Variants of a nanobody against an Arthrobacter ABM domain-containing protein

The starting design was a 116-residue nanobody, modelled against an ABM domain-containing protein from Arthrobacter with CDR2 and CDR3 forming most of the interface. All structures and binding outcomes described here came from computation, and none was measured.

Target sequence: MRSSCWSDVPLPRKKPKLILEHATLTIRPDGHEAFLAAFPQIRAHLVASRGCRSVDLYPSVDREDVYLLRVAWDTLEDHTEVFPGSEHGRAVLAELQDHVQSLDIVHFGGVPVSTSA

Starting nanobody: QLQLVESGGGLVQAGGSMRLSCAASGTITYYVMGWHRQAPGKQRELVAKILHFVPSYDDSVKGRFTISRDNTKNTVYLQMNSLKVEDTAVYYCAARNIYLSNIRYWGQGTQVTVSS

Structure prediction before any mutation:
């Protein structure tokens, strides 16, 4: 069974396509407290960034020192092209650079896949 | 498009040292930079990578190799000390975009040969 909404409908150009950034952060063993202390500033820079809609940080429940940073953006390019070169992007990188051992980012569309029953 | 050019490879005796350089054609600030190697008949393997200024290493090179980066010169280095014959390989510089992880660039490689 295949959803027919995939192939035939052009999206209206006036509606921004919501993009969900999922950033998995592995914090160095000795960087946990410093990272959490820095997070309000990181969040403030993200919230101030062009196209940012929301910012949430979740601790992992089954892997120590792992967090999910979830950020909603108006467009992929707001995160991947505009943000890195902006003052906010540089500030977030500066706040992270001594705490984060591993950073893995995947972007998702904001419209759930339906398997209508 | 980011272009990467390695230099510094060559022949060295076991126990010796060598420094590889990787010059990038543009800013590397928001890339995870890394070195991989491929020995004859083997799969290419990660040797070292550096996220901003936090390095990580394959266990086989820990304590002997050091990755570093100079973002103002768009250059990444691999300092290789206490070299072993087993380190003989073609070494490749790699760059992975932090924000779009499917965007990855490779250099052409530089040969490192360690003789006993």
């Amino acid at each position: 069974m295949r959803s027919s909404c995939w192939s035939d409908v052009p999206l209206p150009r006036k509606k921004p396509k919501l993009i969900l950034e999922h950033a998995t952060l592995t914090i160095r063993p000795d960087g946990h407290e410093a990272f959490l202390a820095a997070f309000p500033q990181i969040r403030a820079h993200l919230v101030a960034s062009r196209g940012c809609r929301s910012v949430d940080l979740y601790p992992s429940v089954d892997r120590e020192d792992v967090y999910l940073l979830r950020v909603a953006w108006d467009t992929l390019e707001d995160h991947t092209e505009v943000f890195p070169g902006s003052e906010h992007g540089r500030a977030v990188l500066a706040e992270l650079q001594d705490h984060v051992q591993s950073l893995d980012i995947v972007h998702f569309g904001g419209v759930p896949v339906s398997t209508s029953a | 498009q980011l272009q990467l050019v390695e230099s510094g490879g060559g022949l060295v005796q076991a126990g010796g040292s060598m420094r590889l350089s990787c010059a990038a054609s543009g800013t590397i600030t928001y890339y995870v930079m890394g070195w991989h190697r491929q020995a004859p008949g083997k799969q290419r393997e990660l040797v070292a990578k550096i996220l901003h200024f936090v390095p990580s290493y394959d266990d086989s090179v820990k304590g002997r190799f050091t990755i570093s980066r100079d973002n103002t010169k768009n250059t990444v280095y691999l300092q290789m000390n206490s070299l072993k014959v087993e380190d003989t390989a073609v070494y490749y510089c790699a760059a992975r975009n932090i924000y779009l992880s499917n965007i990855r660039y490779w250099g052409q490689g530089t040969q490192v040969t360690v003789s006993s």

Residues are numbered sequentially along each chain, without an antibody numbering scheme. In CDR3, binder Tyr99 lay against a helical patch of the target made of His79, Thr80, Phe83 and Pro84, while binder Leu100 met target Leu76 and Thr80. In CDR2, His52 and Phe53 faced the target helix around Gln97, and Leu51 and Val54 rested on the target strand from Gln101 to Leu103. Tyr30 of CDR1 touched target Pro84. This design served as the first running best.

1. L100N replaced the CDR3 leucine that rested on target Leu76 and Thr80 with asparagine. The calculation strongly disfavored the variant, and the starting design was kept. No reliable binding pose emerged, so new contacts could not be assigned. Asparagine is close to leucine in size but polar, which suggests that this spot needed a nonpolar surface.

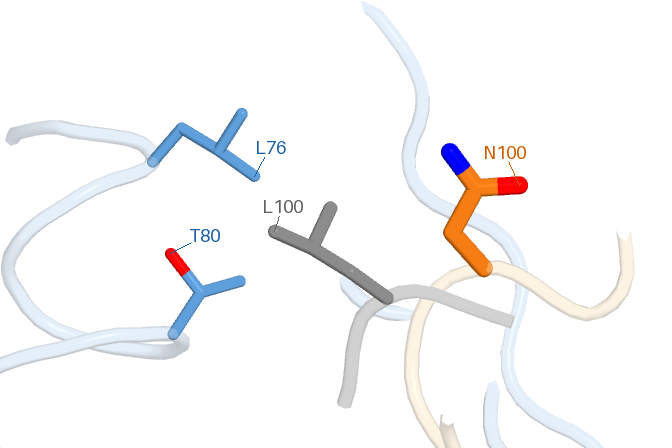
Close-up of L100N with target Leu76 and Thr80, showing the old side chain in gray, the new one in orange and target residues in blue. Only one of the repeated predictions is pictured each time, with dashes for its possible hydrogen bonds; some don't hold up in repeat predictions, and the text doesn't count them.

2. Y99A removed the CDR3 aromatic ring that lay against target His79, Thr80, Phe83 and Pro84. This variant was heavily disfavored and was dropped. The nanobody could no longer be placed with confidence, probably because a methyl group covers little of the helical patch that tyrosine had spanned.

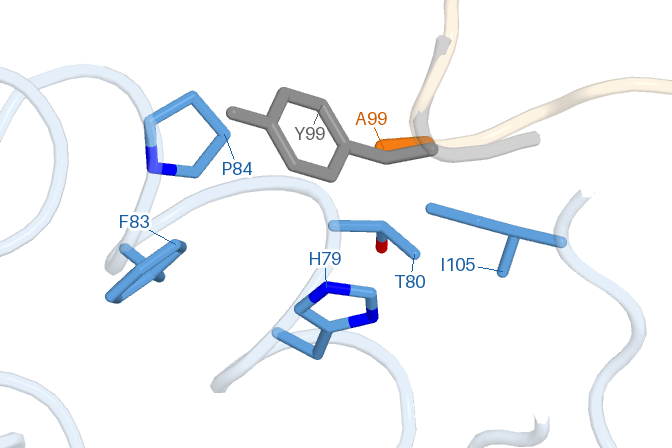
Y99A laid onto the earlier design's pose, with target His79, Thr80, Phe83, Pro84 and Ile105.

3. L51W put tryptophan in place of the CDR2 leucine touching target Ser102 and Leu103. The calculation was about neutral on the change, and leucine stayed. Trp51 touched Leu103 but not Ser102, and the contacts of binder Val54 with target Gln101 and binder Leu100 with target Leu76 disappeared. The larger ring seemed to be accommodated with no net benefit.

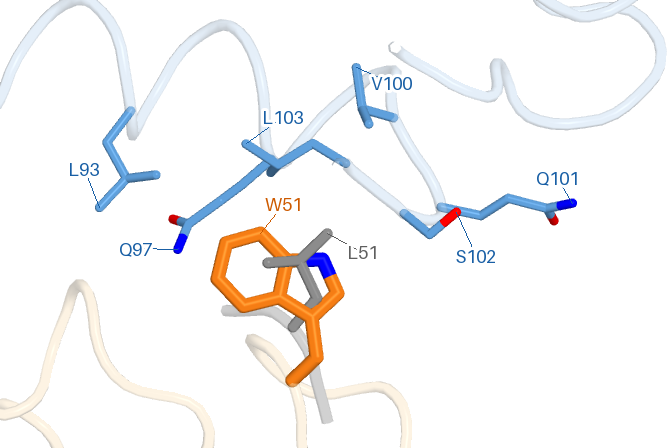
L51W beside target Gln97, Val100, Gln101, Ser102 and Leu103.

4. R96G deleted the side chain of a CDR3 arginine that only grazed target Leu103 and Asp104. The mutation was strongly disfavored and was not kept. It left no dependable pose, a larger effect than such light contacts explain. Arginine may have supported the loop or complemented the charge of Asp104, and glycine may have made CDR3 too flexible.

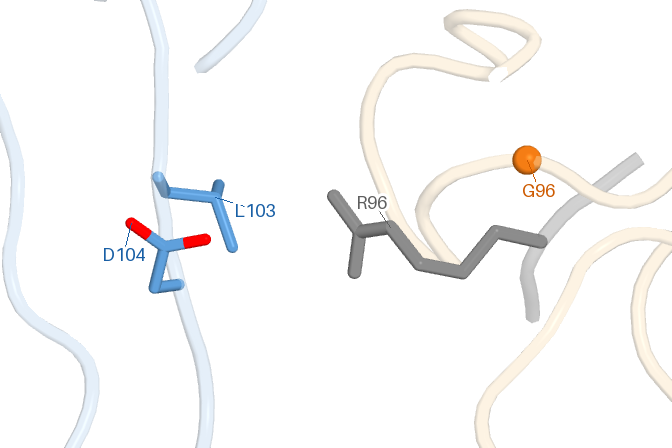
R96G with target Leu103 and Asp104.

5. P55V exchanged a CDR2 proline, in marginal contact with target Gln101, for valine. The calculation disfavored it by a wide margin, leaving the running best unchanged. The binding pose became uncertain. Direct contact offered little explanation, but proline restricts the backbone and may have held the preceding residues in their binding shape.

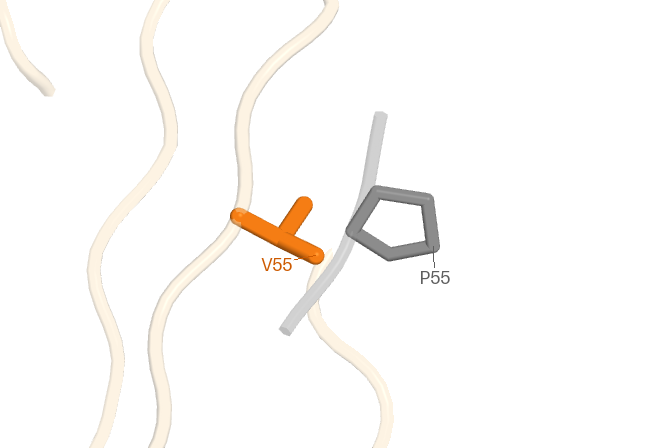
Close-up of P55V, with no target residue near enough to be drawn.

6. S101F introduced phenylalanine at a CDR3 serine that just brushed target Ile105. The variant was strongly disfavored and was set aside. No trustworthy placement was found for it. Although an aromatic ring can pair well with isoleucine, there may have been too little room for one here.

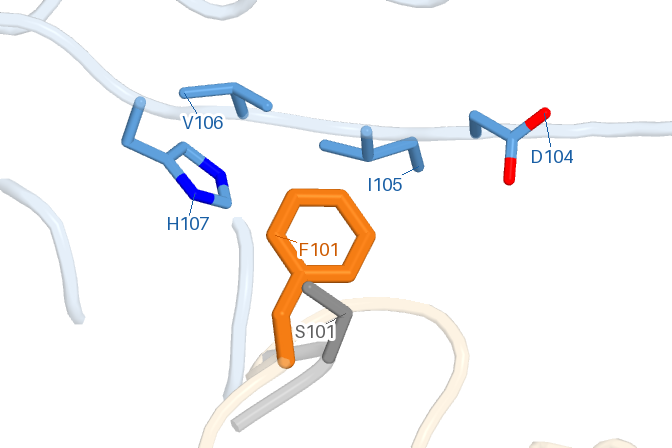
S101F laid onto the earlier design's pose, with target Asp104, Ile105, Val106 and His107.

7. L51I swapped the CDR2 leucine on target Ser102 and Leu103 for its isomer, isoleucine. It was heavily disfavored by the calculation, so leucine remained. The complex had no convincing pose. Since the much larger tryptophan had been tolerated, shape was the likelier problem: isoleucine branches next to the backbone, where it may have crowded the loop.

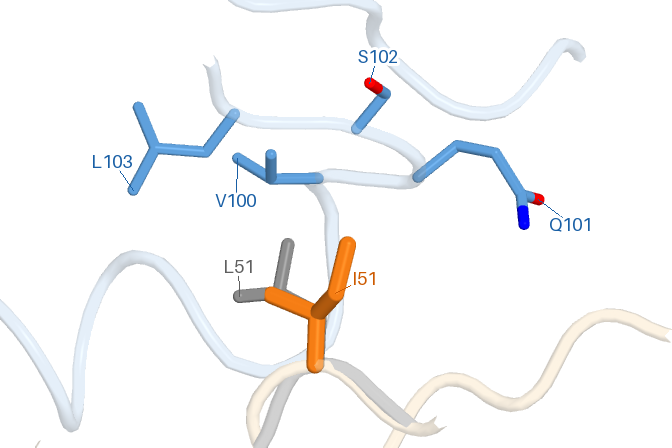
L51I laid onto the earlier design's pose, with target Val100, Gln101, Ser102 and Leu103.

8. L100W placed tryptophan at the CDR3 leucine contacting target Leu76 and Thr80. The calculation strongly disfavored this variant, and it was discarded. Its position on the target could not be settled. Taken with L100N, the result suggested that the site suited a nonpolar side chain of moderate size.

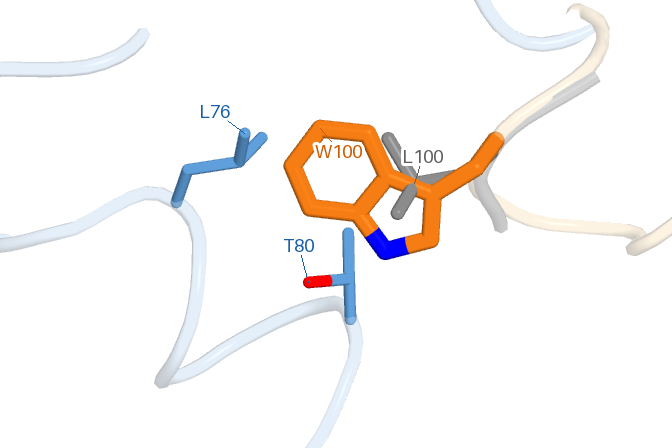
L100W laid onto the earlier design's pose, with target Leu76 and Thr80.

9. Y99I substituted isoleucine for the CDR3 tyrosine on target His79, Thr80, Phe83 and Pro84. The variant was sharply disfavored against the starting design, which was retained. No reliable pose was obtained. Hydrophobic character alone appeared insufficient, perhaps because a short, branched side chain lacks the reach and flat face of the ring.

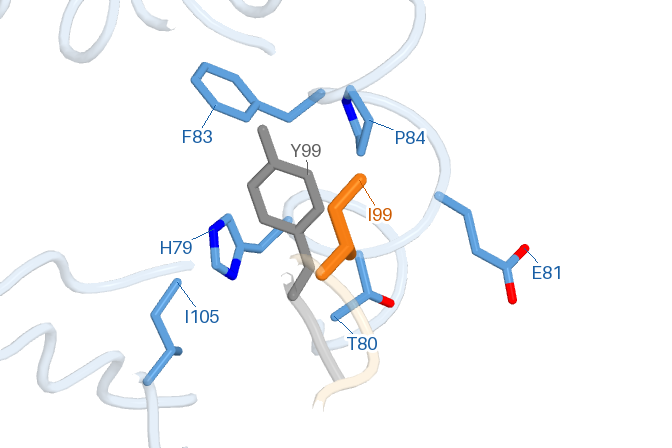
Y99I laid onto the earlier design's pose, with target His79, Thr80, Phe83 and Pro84 among the residues drawn.

10. V54A trimmed the CDR2 valine that touched target Gln101 to alanine. The calculation favored the variant, and it became the running best. Ala54 lay against target Gln97, the backbone of binder Phe53 gained a hydrogen bond to that glutamine, and binder Ile98 reached target Leu93. Binder Leu51 lost contact with target Ser102, as did binder Leu100 with target Leu76. The smaller side chain probably let CDR2 settle differently against the helix.

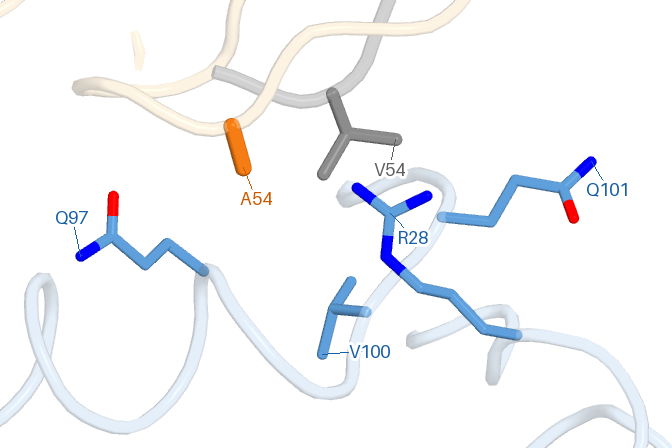
V54A with target Arg28, Gln97, Val100 and Gln101.

11. H52L, made on the V54A design, replaced the CDR2 histidine lying on target Leu93 and Gln97 with leucine. This mutation was favored and was carried forward. Leu52 contacted target Leu96 and Gln97, and its neighbors Leu51, Phe53 and Ala54 gained packing against target Ser102, Gln97 and Gln101, respectively. The Phe53 backbone hydrogen bond was lost, along with the contact between binder Ile98 and target Leu93. Leucine plausibly matched this leucine-rich helical face better than polar histidine had.

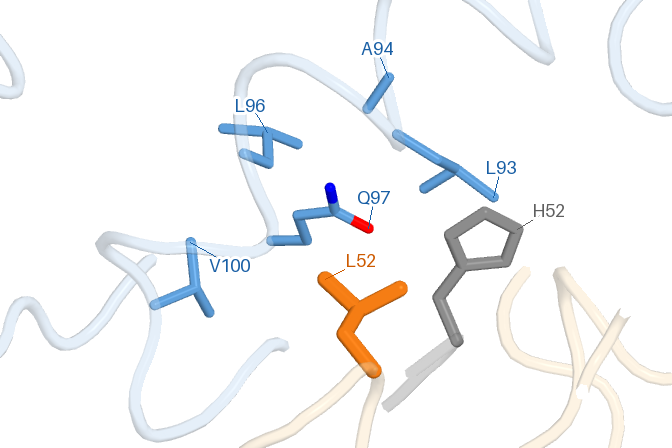
H52L with target Leu93, Ala94, Leu96, Gln97 and Val100.

12. L51S changed the CDR2 leucine on target Ser102 and Leu103 to serine. Against the running best, now carrying V54A and H52L, it was strongly disfavored and was dropped. Ser51 made no persistent contact with the target. Binder Leu52 came off target Leu96 and Gln97, and binder Ala54 left target Gln101, while binder Phe53 picked up target Leu96 and Leu103. Nonpolar bulk at position 51 therefore seemed to keep the rest of CDR2 seated.

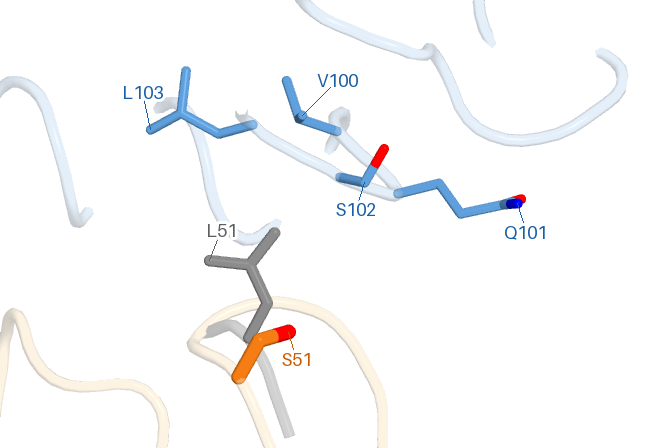
L51S with target Val100, Gln101, Ser102 and Leu103.

13. F53K put lysine in place of the CDR2 phenylalanine resting on target Gln97. The variant was favored by the calculation and took over as the running best, with V54A and H52L retained. Lys53 still lay against Gln97 and added a salt bridge to Asp98 in the adjoining target loop. Its methylene chain likely preserved the packing while its positive tip paired with the acid.

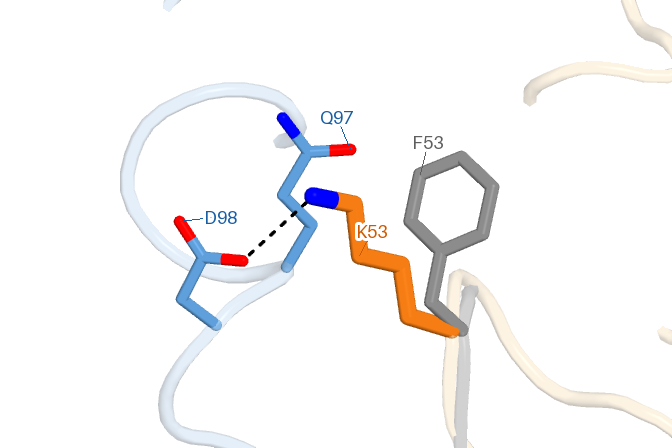
F53K with target Gln97 and Asp98.

14. Y99F removed the hydroxyl from the CDR3 tyrosine that covered target His79, Thr80, Phe83 and Pro84. The calculation disfavored the change, and tyrosine was kept. Phe99 held all those contacts and also touched target Leu93, so the contacts did not account for the result. The hydroxyl may have suited a partly polar or water-exposed setting, although no hydrogen bond from it to the target was identified.

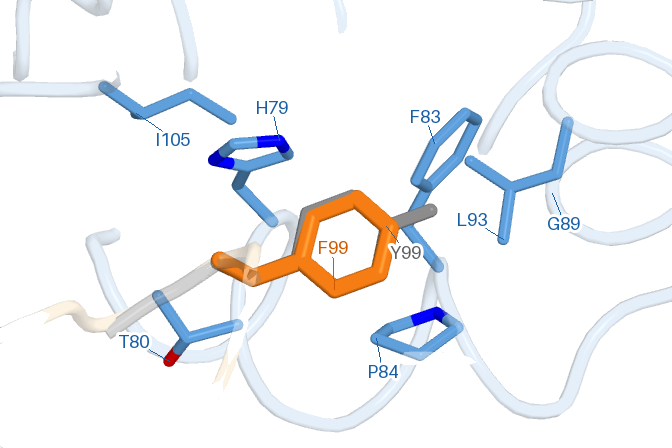
Y99F with target His79, Thr80, Phe83, Pro84, Gly89, Leu93 and Ile105.

15. L52I introduced isoleucine at the CDR2 leucine that, in the running best, spanned target Leu93, Leu96 and Gln97. It was disfavored and was not carried forward. Ile52 touched only Gln97. Moving the branch toward the backbone apparently withdrew the side chain from the target leucines, supporting the idea that nonpolar packing there had helped H52L.

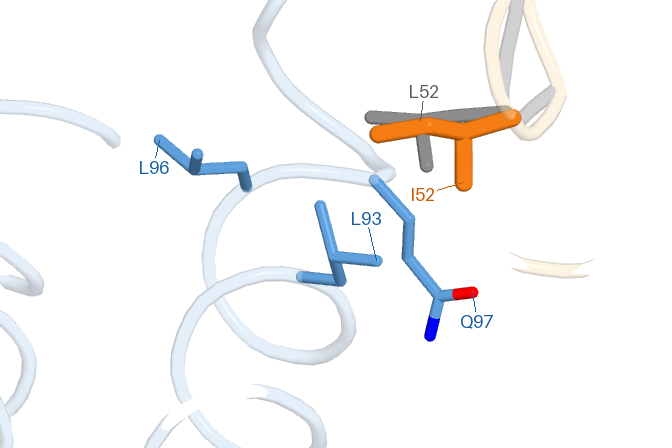
L52I with target Leu93, Leu96 and Gln97.

16. Y99H exchanged the CDR3 tyrosine on target His79, Thr80, Phe83 and Pro84 for histidine. The calculation strongly disfavored this variant, and the running best stood. His99 kept His79 and Pro84 but lost Thr80 and Phe83. Binder Tyr30 gained a hydrogen bond to the backbone of target Pro84 and a contact with target Leu93, which evidently did not compensate. The smaller, more polar ring probably covered too little of the patch.

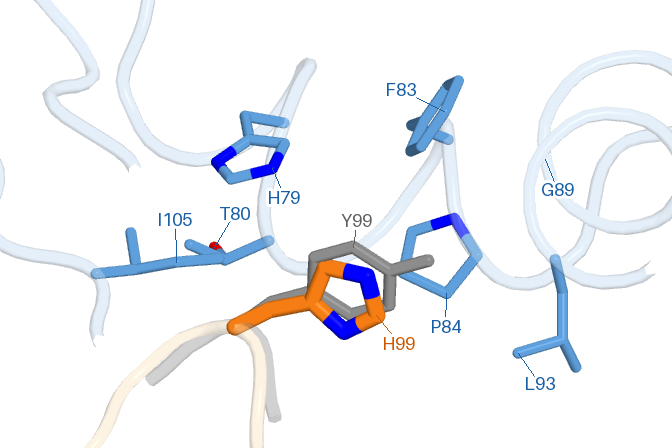
Y99H with target His79, Thr80, Phe83, Pro84, Gly89, Leu93 and Ile105.

17. Y30G removed the side chain of the CDR1 tyrosine that leaned on target Pro84. The variant was neither clearly favored nor disfavored, and Tyr30 stayed in the running best. Gly30 made only a glancing contact with target Leu93. The ring at this position thus appeared dispensable, even though it touched the same proline as the far more sensitive binder Tyr99.

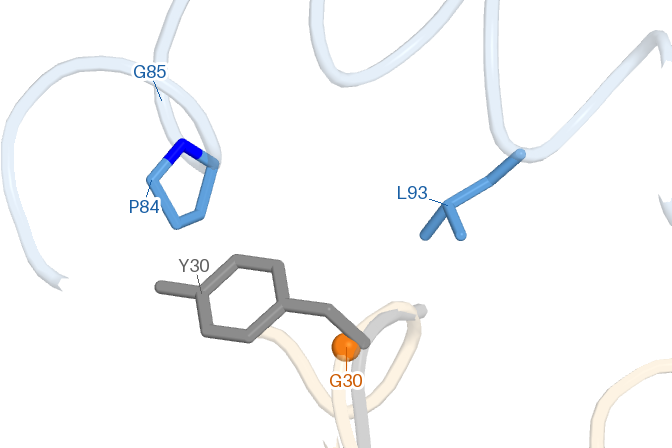
Y30G with target Pro84, Gly85 and Leu93.

The best design of the series combined H52L, F53K and V54A. It was strongly favored over the starting design by the calculation, and its interface was predicted with confidence.

Final nanobody: QLQLVESGGGLVQAGGSMRLSCAASGTITYYVMGWHRQAPGKQRELVAKILLKAPSYDDSVKGRFTISRDNTKNTVYLQMNSLKVEDTAVYYCAARNIYLSNIRYWGQGTQVTVSS

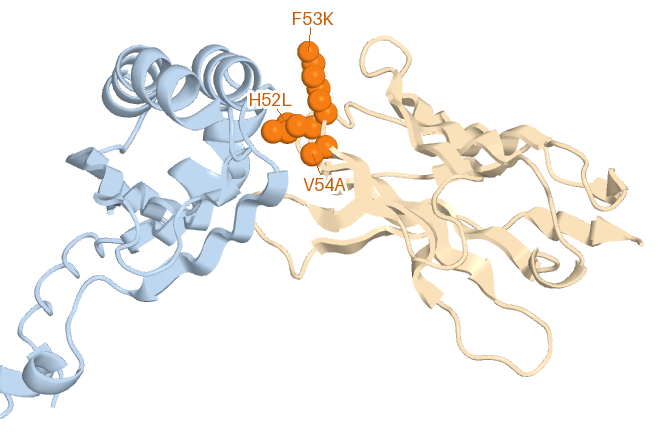
The whole final complex, with the target in pale blue, the binder in pale orange and the side chains that differ from the start as orange spheres.

For this target, the predictions favored a binder that covered the helical patch at His79, Thr80, Phe83 and Pro84 with a tyrosine. At binder position 99, phenylalanine fell short, and histidine, isoleucine and alanine fell far short. Beside it, binder position 100 was best served by leucine against target Thr80, with both polar asparagine and bulky tryptophan strongly disfavored.

In CDR2, the predictions favored leucine at position 51 against the target strand at Ser102 and Leu103, where tryptophan was tolerated but serine was not. They also favored leucine at 52 to reach target Leu93 and Leu96, lysine at 53 to lie along target Gln97 and pair with Asp98, and a small alanine at 54 beside target Gln101. Side-chain shape mattered as well as hydrophobicity, since isoleucine did not stand in for leucine at either 51 or 52.

Contact alone was a poor guide to which binder residues could be changed. Tyr30 touched the target yet could be removed with little predicted effect, whereas the lightly contacting Pro55, Arg96 and Ser101 were each highly sensitive to the one replacement tried. The predictions favored keeping those residues, and avoiding changes likely to loosen the loops or add bulk near target Ile105.